# Side-chain chemistry at the interface of a minibinder and a DUF4160 protein

A surface that mixes acidic, basic and nonpolar side chains poses a difficult problem: a binder must cover the nonpolar patches without stripping water from charges that it cannot pair. The target here, a DUF4160 domain-containing protein from Hyphomicrobiales, presented such a surface to a helical minibinder of 78 residues.

Target sequence: MPTIFEWKGWKFLFFSLDRGEPPHVHVRKDRKELKLWLDPVRVAYNRRVPDHEVNAIVDVVNEHQKEFVDAWNRYFG

Starting binder: SRFLASLSPRERAKYRLAKDLVMTDIAVAGEDRGVSFEGVDAANARMAERLPAYFAEYLRTGDTSVFDRLAAEVAREL

Here is the predicted structure of the unmutated complex.
Amino acid sequence: MPTIFEWKGWKFLFFSLDRGEPPHVHVRKDRKELKLWLDPVRVAYNRRVPDHEVNAIVDVVNEHQKEFVDAWNRYFG
Amino acid sequence: SRFLASLSPRERAKYRLAKDLVMTDIAVAGEDRGVSFEGVDAANARMAERLPAYFAEYLRTGDTSVFDRLAAEVAREL
Repeated sequence: MPTIFEWKGWKFLFFSLDRGEPPHVHVRKDRKELKLWLDPVRVAYNRRVPDHEVNAIVDVVNEHQKEFVDAWNRYFG
Repeated sequence: SRFLASLSPRERAKYRLAKDLVMTDIAVAGEDRGVSFEGVDAANARMAERLPAYFAEYLRTGDTSVFDRLAAEVAREL
């Protein structure tokens, strides 16, 4: 499951395997991936995402932080 | 769960990182082959069942290549 949000071709999604972890989101486009914790927002790891895209994605996640935490709790809660 | 409870905080952090990296490799393999997200999700569940044994081997040997073996093993099942 689920893509919870899309932005400029980036898919924001949860993996079912991540149940029980602190809230976070995987952000993927092609072979690039960024994992971000949501509370507080910070990069967990980066695979092939250039810094300028990381910065833009972090801004999007900060802007939607409450929505993404609420989605996490609905999906796993 | 019992396995994770037996790990120190540092070991638990390494375990989570190993899980994430293997999970991502499986997701990339599934994407390359056109496997549905549900199929990738199921493969990751199988990976999670096997990961404790591979992580225990890593702790004994220091050999990180065990995680590449796990990813390849599960990817063959996609």

All structures and outcomes described here were computed, and none was measured. The binder faced the target with its second and third helices. Each candidate carried one binder mutation and was compared with the parent, the best design up to that point.

## L to W at position 21

With L to W at position 21, the binder was predicted to engage the target more strongly than its parent. The leucine, in helix 2, had rested against target R47. Tryptophan kept that contact, and a backbone hydrogen bond to R47 appeared. A broad aromatic ring plausibly suited the flat, cationic end of arginine. The mutation was carried forward.

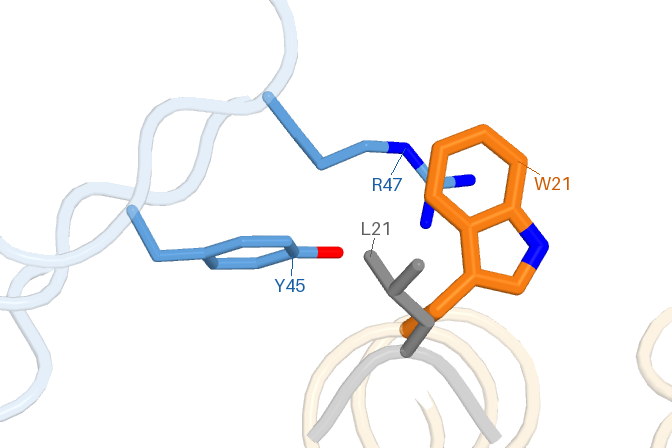
L to W at position 21 beside target Y45 and R47, with the old side chain gray, the new one orange and target residues blue. These views use one predicted model apiece and draw its polar contacts as dashes; the text counts only contacts that most of the models share.

## T to N at position 24

Of the parent and the candidate with T to N at position 24, the parent was the better predicted binder. This helix 2 threonine hydrogen-bonded to target E33 and Y45 and lay against E33 and R47. Asparagine still touched E33 but bonded to target R28 instead, apparently a poor exchange.

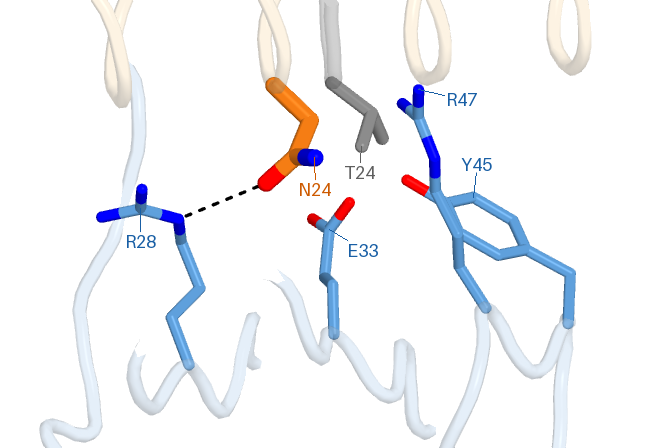
T to N at position 24, with target R28, E33, Y45 and R47.

## D to Q at position 20

The predicted effect of D to Q at position 20 on affinity was strongly detrimental. The aspartate, in helix 2, formed a salt bridge with target K35 and touched Y45, although it lay near the target's acidic D18. Glutamine yielded no reliable complex, suggesting that the salt bridge outweighed any repulsion.

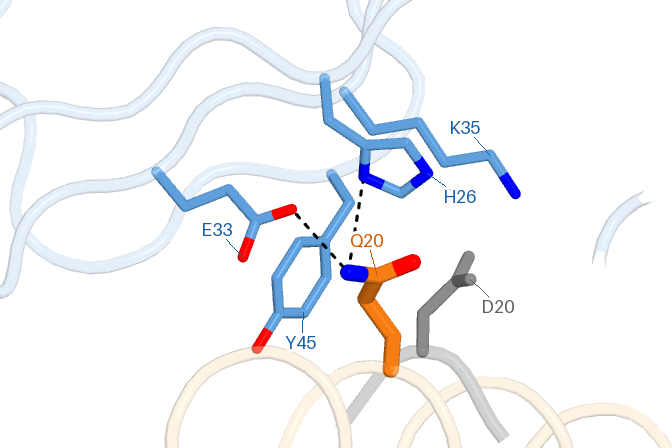
D to Q at position 20, with target H26, E33, K35 and Y45.

## F to M at position 37

The candidate with F to M at position 37 bound less strongly than the parent in the prediction. From helix 3, phenylalanine contacted target M1 and P2, whereas methionine reached only M1. A flexible chain probably covered this patch less well than a rigid ring.

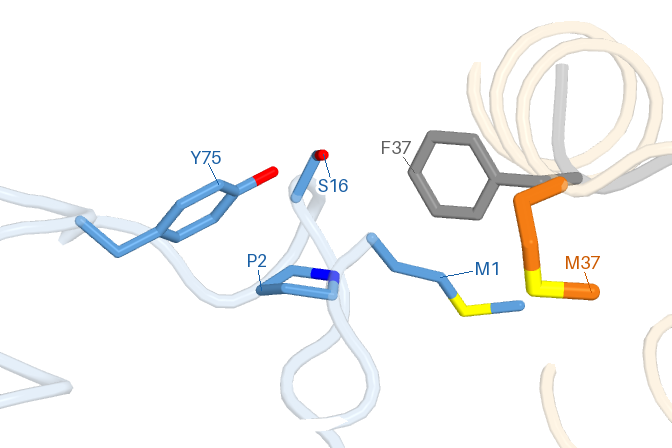
F to M at position 37, with target M1, P2, S16 and Y75.

## D to Y at position 20

Between the parent and D to Y at position 20, the prediction favored the parent by far. The candidate could not be placed confidently on the target. Tyrosine added bulk and removed the charge that paired with target K35, either of which could have been responsible.

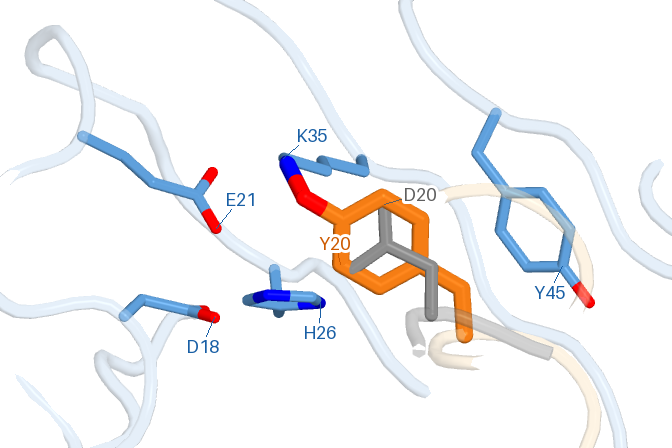
D to Y at position 20, with target D18, E21, H26, K35 and Y45.

## A to E at position 27

Mutating A to E at position 27 was highly detrimental to computed affinity. The helix 2 alanine only grazed target F15 and R28. Although glutamate might have paired with that arginine, no dependable binding mode emerged, perhaps because a long, charged side chain had little room beside F15.

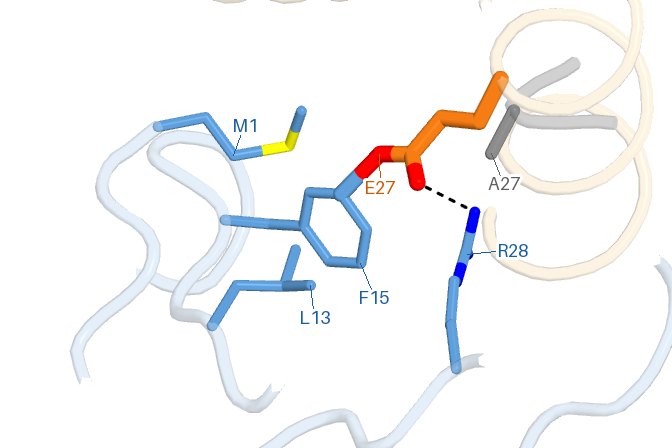
A to E at position 27, with target M1, L13, F15 and R28.

## D to E at position 32

With D to E at position 32, the binder was expected to hold the target more tightly than the parent did. Either acid formed a salt bridge from helix 2 to target R31, but glutamate's extra methylene may have eased the geometry. Binder D20 also gained a backbone hydrogen bond to target Y45. This candidate became the parent.

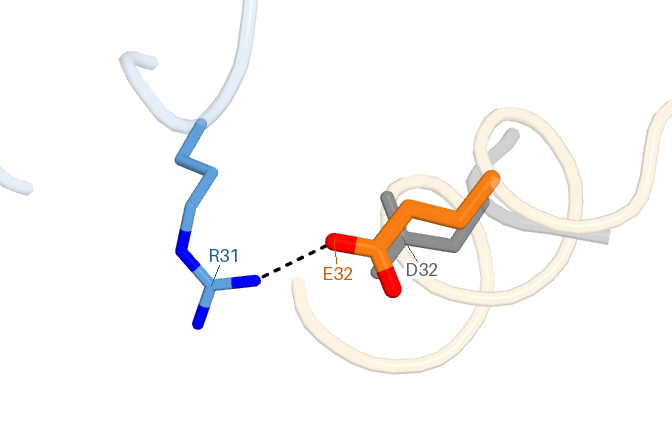
D to E at position 32, with target R31.

## A to L at position 48

Compared with A to L at position 48, the parent was much the better modelled binder. The helix 3 alanine sat against target L17, and leucine left the complex uncertain. A nonpolar contact that was already snug may have had no space for more carbon.

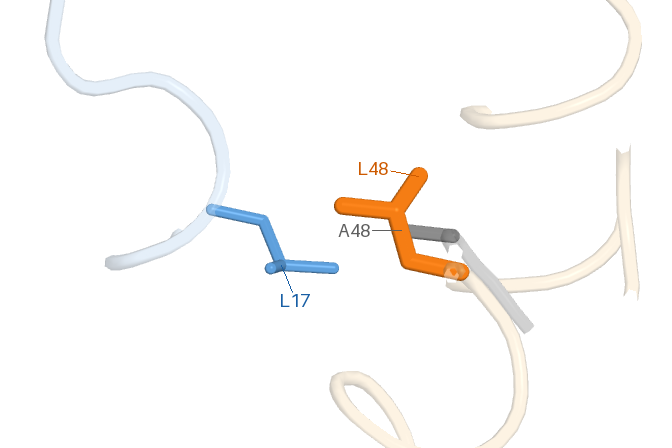
A to L at position 48, with target L17.

## D to E at position 41

The expected effect of D to E at position 41 on affinity was strongly beneficial. Aspartate, in helix 3, hydrogen-bonded to the side chain and backbone of target S16. Glutamate preserved these bonds and also lay against target F15, so its length seemingly added nonpolar contact at no polar cost. The mutation was retained.

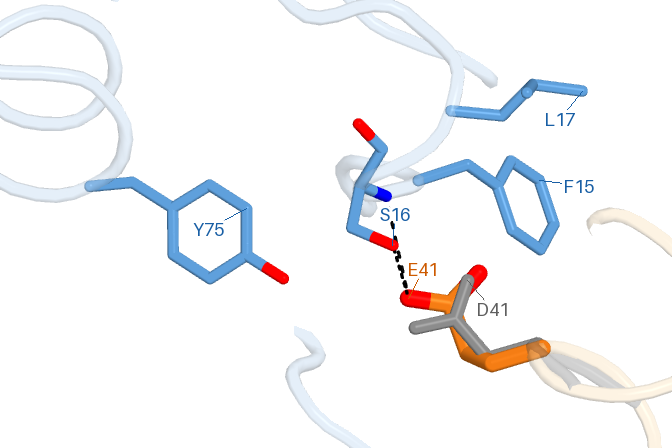
D to E at position 41, with target F15, S16, L17 and Y75.

## D to E at position 25

The candidate with D to E at position 25 was predicted to bind far less strongly than the parent. Glutamate kept aspartate's salt bridge from helix 2 to target R47 and added packing against that residue. These contacts did not explain the loss.

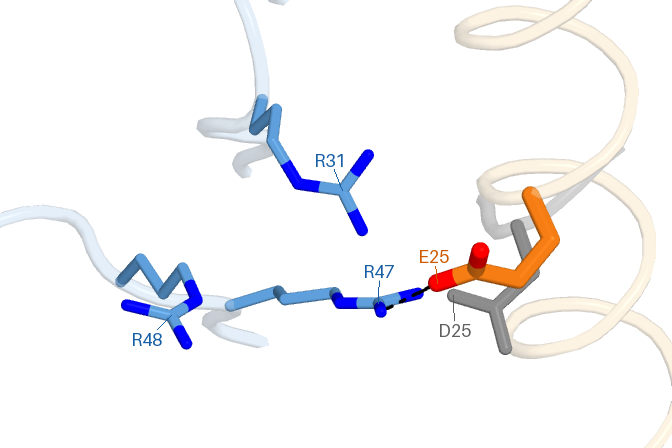
D to E at position 25, with target R31, R47 and R48.

## L to A at position 17

Of the parent and L to A at position 17, the parent was by far the stronger predicted binder. The binder's leucine, in helix 2, merely brushed target A44 and Y45. Alanine made no persistent contact, and binder D20 lost its backbone hydrogen bond to Y45, hinting that leucine helped to seat its neighbors.

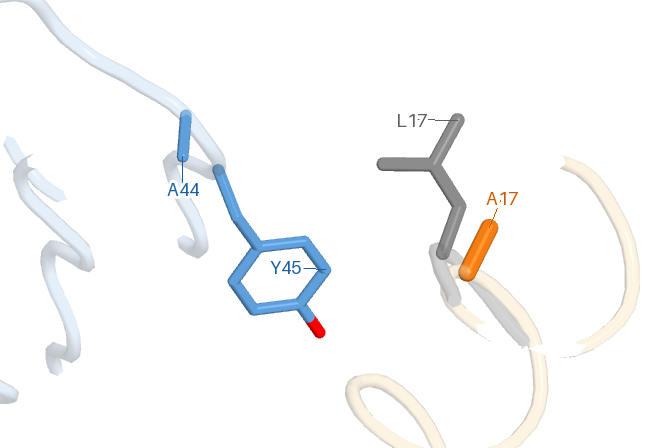
L to A at binder position 17, with target A44 and Y45.

## D to P at position 20

Modelled affinity suffered greatly from D to P at position 20. Aspartate had engaged target K35 and Y45, whereas proline gave no trustworthy arrangement. Lacking both a charge and an amide hydrogen, proline could not form the salt bridge and may also have distorted helix 2.

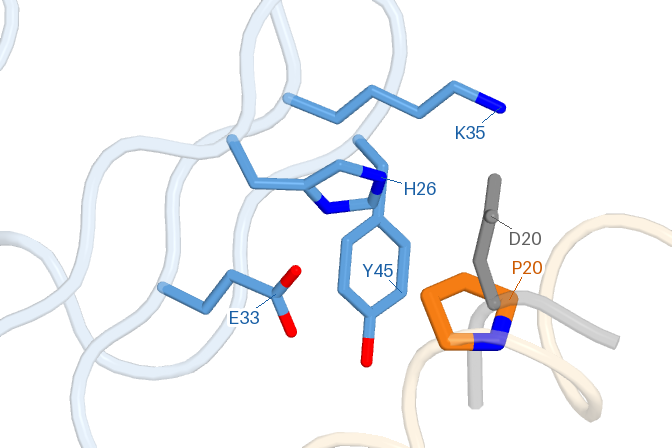
D to P at position 20, with target H26, E33, K35 and Y45.

## T to F at position 24

With T to F at position 24, computed binding was far weaker than the parent's. Phenylalanine spread across target R31, K32, E33 and R47 but lost threonine's hydrogen bonds to E33 and Y45. Wider contact apparently could not replace a compact hydroxyl-bearing side chain amid so many charges.

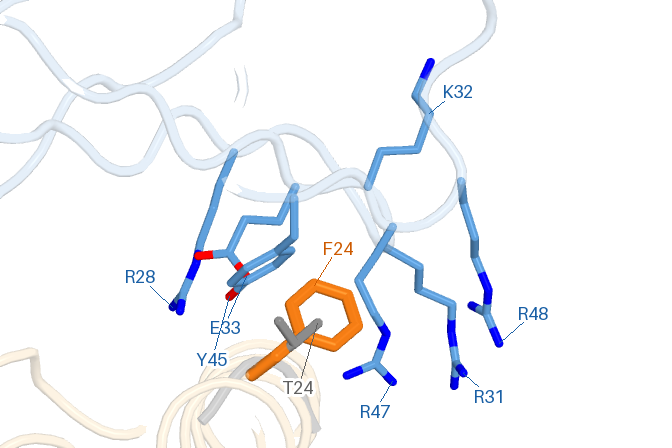
T to F at position 24, with target R28, R31, K32, E33, Y45, R47 and R48.

## E to I at position 31

Set against E to I at position 31, the parent was predicted to be much the better binder. The helix 2 glutamate formed a salt bridge with target R28. Isoleucine offered that arginine no countercharge, which may be why the candidate found no well-defined placement.

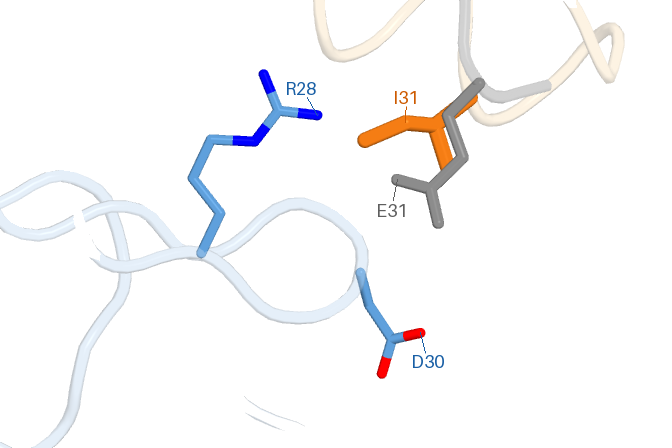
E to I at position 31, with target R28 and D30.

## F to I at position 37

The computed effect of F to I at position 37 on affinity was severely detrimental. In this parent, phenylalanine contacted target M1, P2 and F15. Isoleucine produced no convincing complex, and its shorter, branched side chain was probably unable to span that patch.

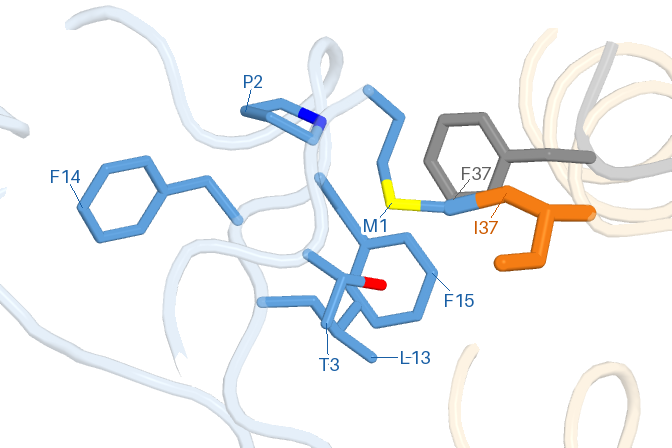
F to I at position 37, with target M1, P2, T3, L13, F14 and F15.

## F to Y at position 37

The candidate with F to Y at position 37 was predicted to engage the target less strongly than the parent. Tyrosine kept contact with target P2 and F15 and hydrogen-bonded to the backbone of F14, but lost M1. Accommodating the hydroxyl may have shifted the ring.

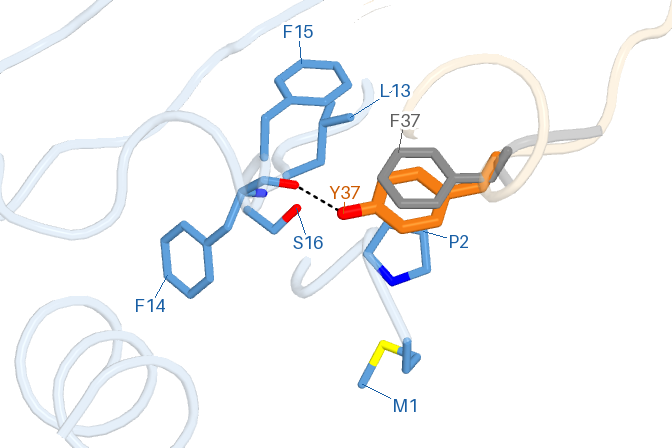
F to Y at position 37, with target M1, P2, L13, F14, F15 and S16.

## T to R at position 24

Between the parent and T to R at position 24, the modelling strongly preferred the parent. Arginine might have paired with target E33, but no reliable complex resulted. It was probably too long to reproduce threonine's hydrogen bonds, and target R47 may have repelled it.

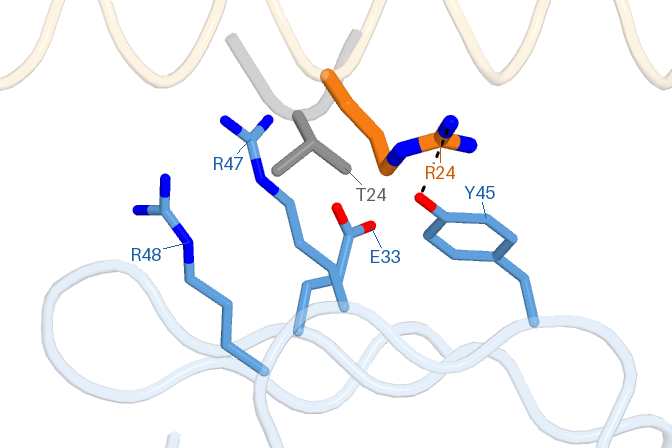
T to R at position 24, with target E33, Y45, R47 and R48.

## M to K at position 23

Mutating M to K at position 23 was very detrimental to predicted affinity. Lysine kept methionine's contacts from helix 2 to target F15 and L17 and added a salt bridge to target D18. Placing a charge against nonpolar residues may have cost more than the bridge returned. Binder D20 also came near the like-charged target E21.

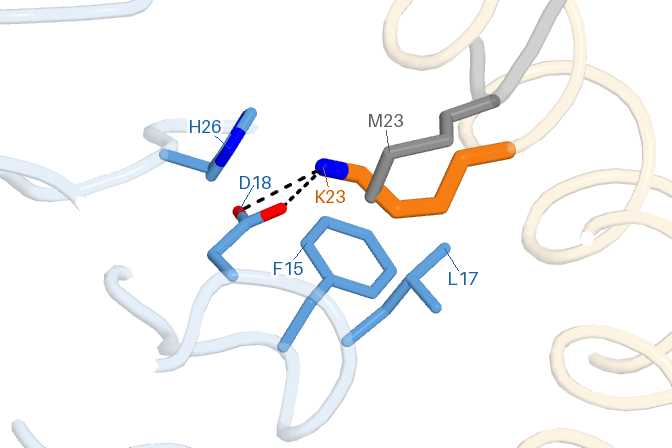
M to K at position 23, with target F15, L17, D18 and H26.

## W to R at position 21

With W to R at position 21, the binder was expected to bind far more weakly than the parent. Tryptophan's packing and backbone hydrogen bond with target R47 gave way to glancing contact with R47 and Y45, plausibly through charge repulsion. Binder D20 and T24 also lost their hydrogen bonds to Y45.

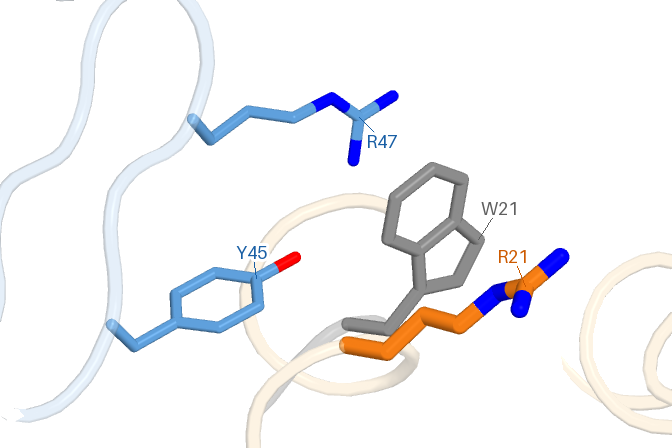
W to R at position 21, with target Y45 and R47.

## The resulting design and what the target favored

The best design combined L to W at position 21 with D to E at positions 32 and 41. Its interface was modelled confidently, and it was predicted to bind far better than the starting design.

Final binder: SRFLASLSPRERAKYRLAKDWVMTDIAVAGEERGVSFEGVEAANARMAERLPAYFAEYLRTGDTSVFDRLAAEVAREL

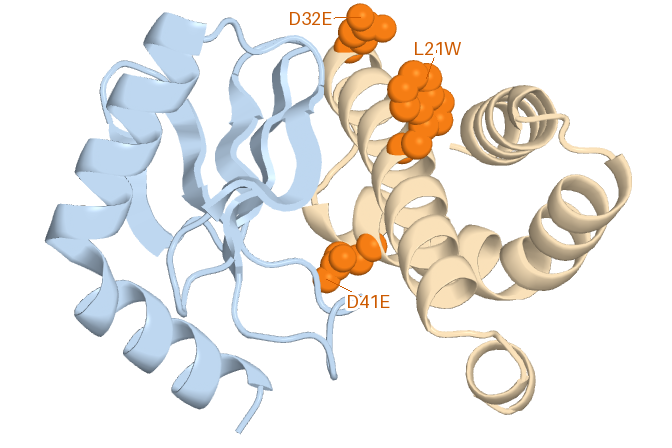
The final complex, with the target pale blue, the binder pale orange and side chains that differ from the start as orange spheres.

The predictions favored acids along helix 2 facing the target's basic residues: binder D20 with target K35, D25 with R47, E31 with R28, and E32 with R31. Length mattered locally, since glutamate was preferred at position 32 and at position 41, beside target F15 and S16, but aspartate at position 25.

Among uncharged binder residues, the models favored W21 against target R47, M23 against F15 and L17, and F37 over M1, P2 and F15. They also preferred a compact hydrogen-bonding threonine at position 24, leucine at 17, and small alanines at 27 and 48. The changes to avoid, by these predictions, were removing the acids at 20 or 31, introducing positive charge at 21, 23 or 24, adding bulk at 24, 27 or 48, trimming the leucine at 17, and replacing the phenylalanine at 37.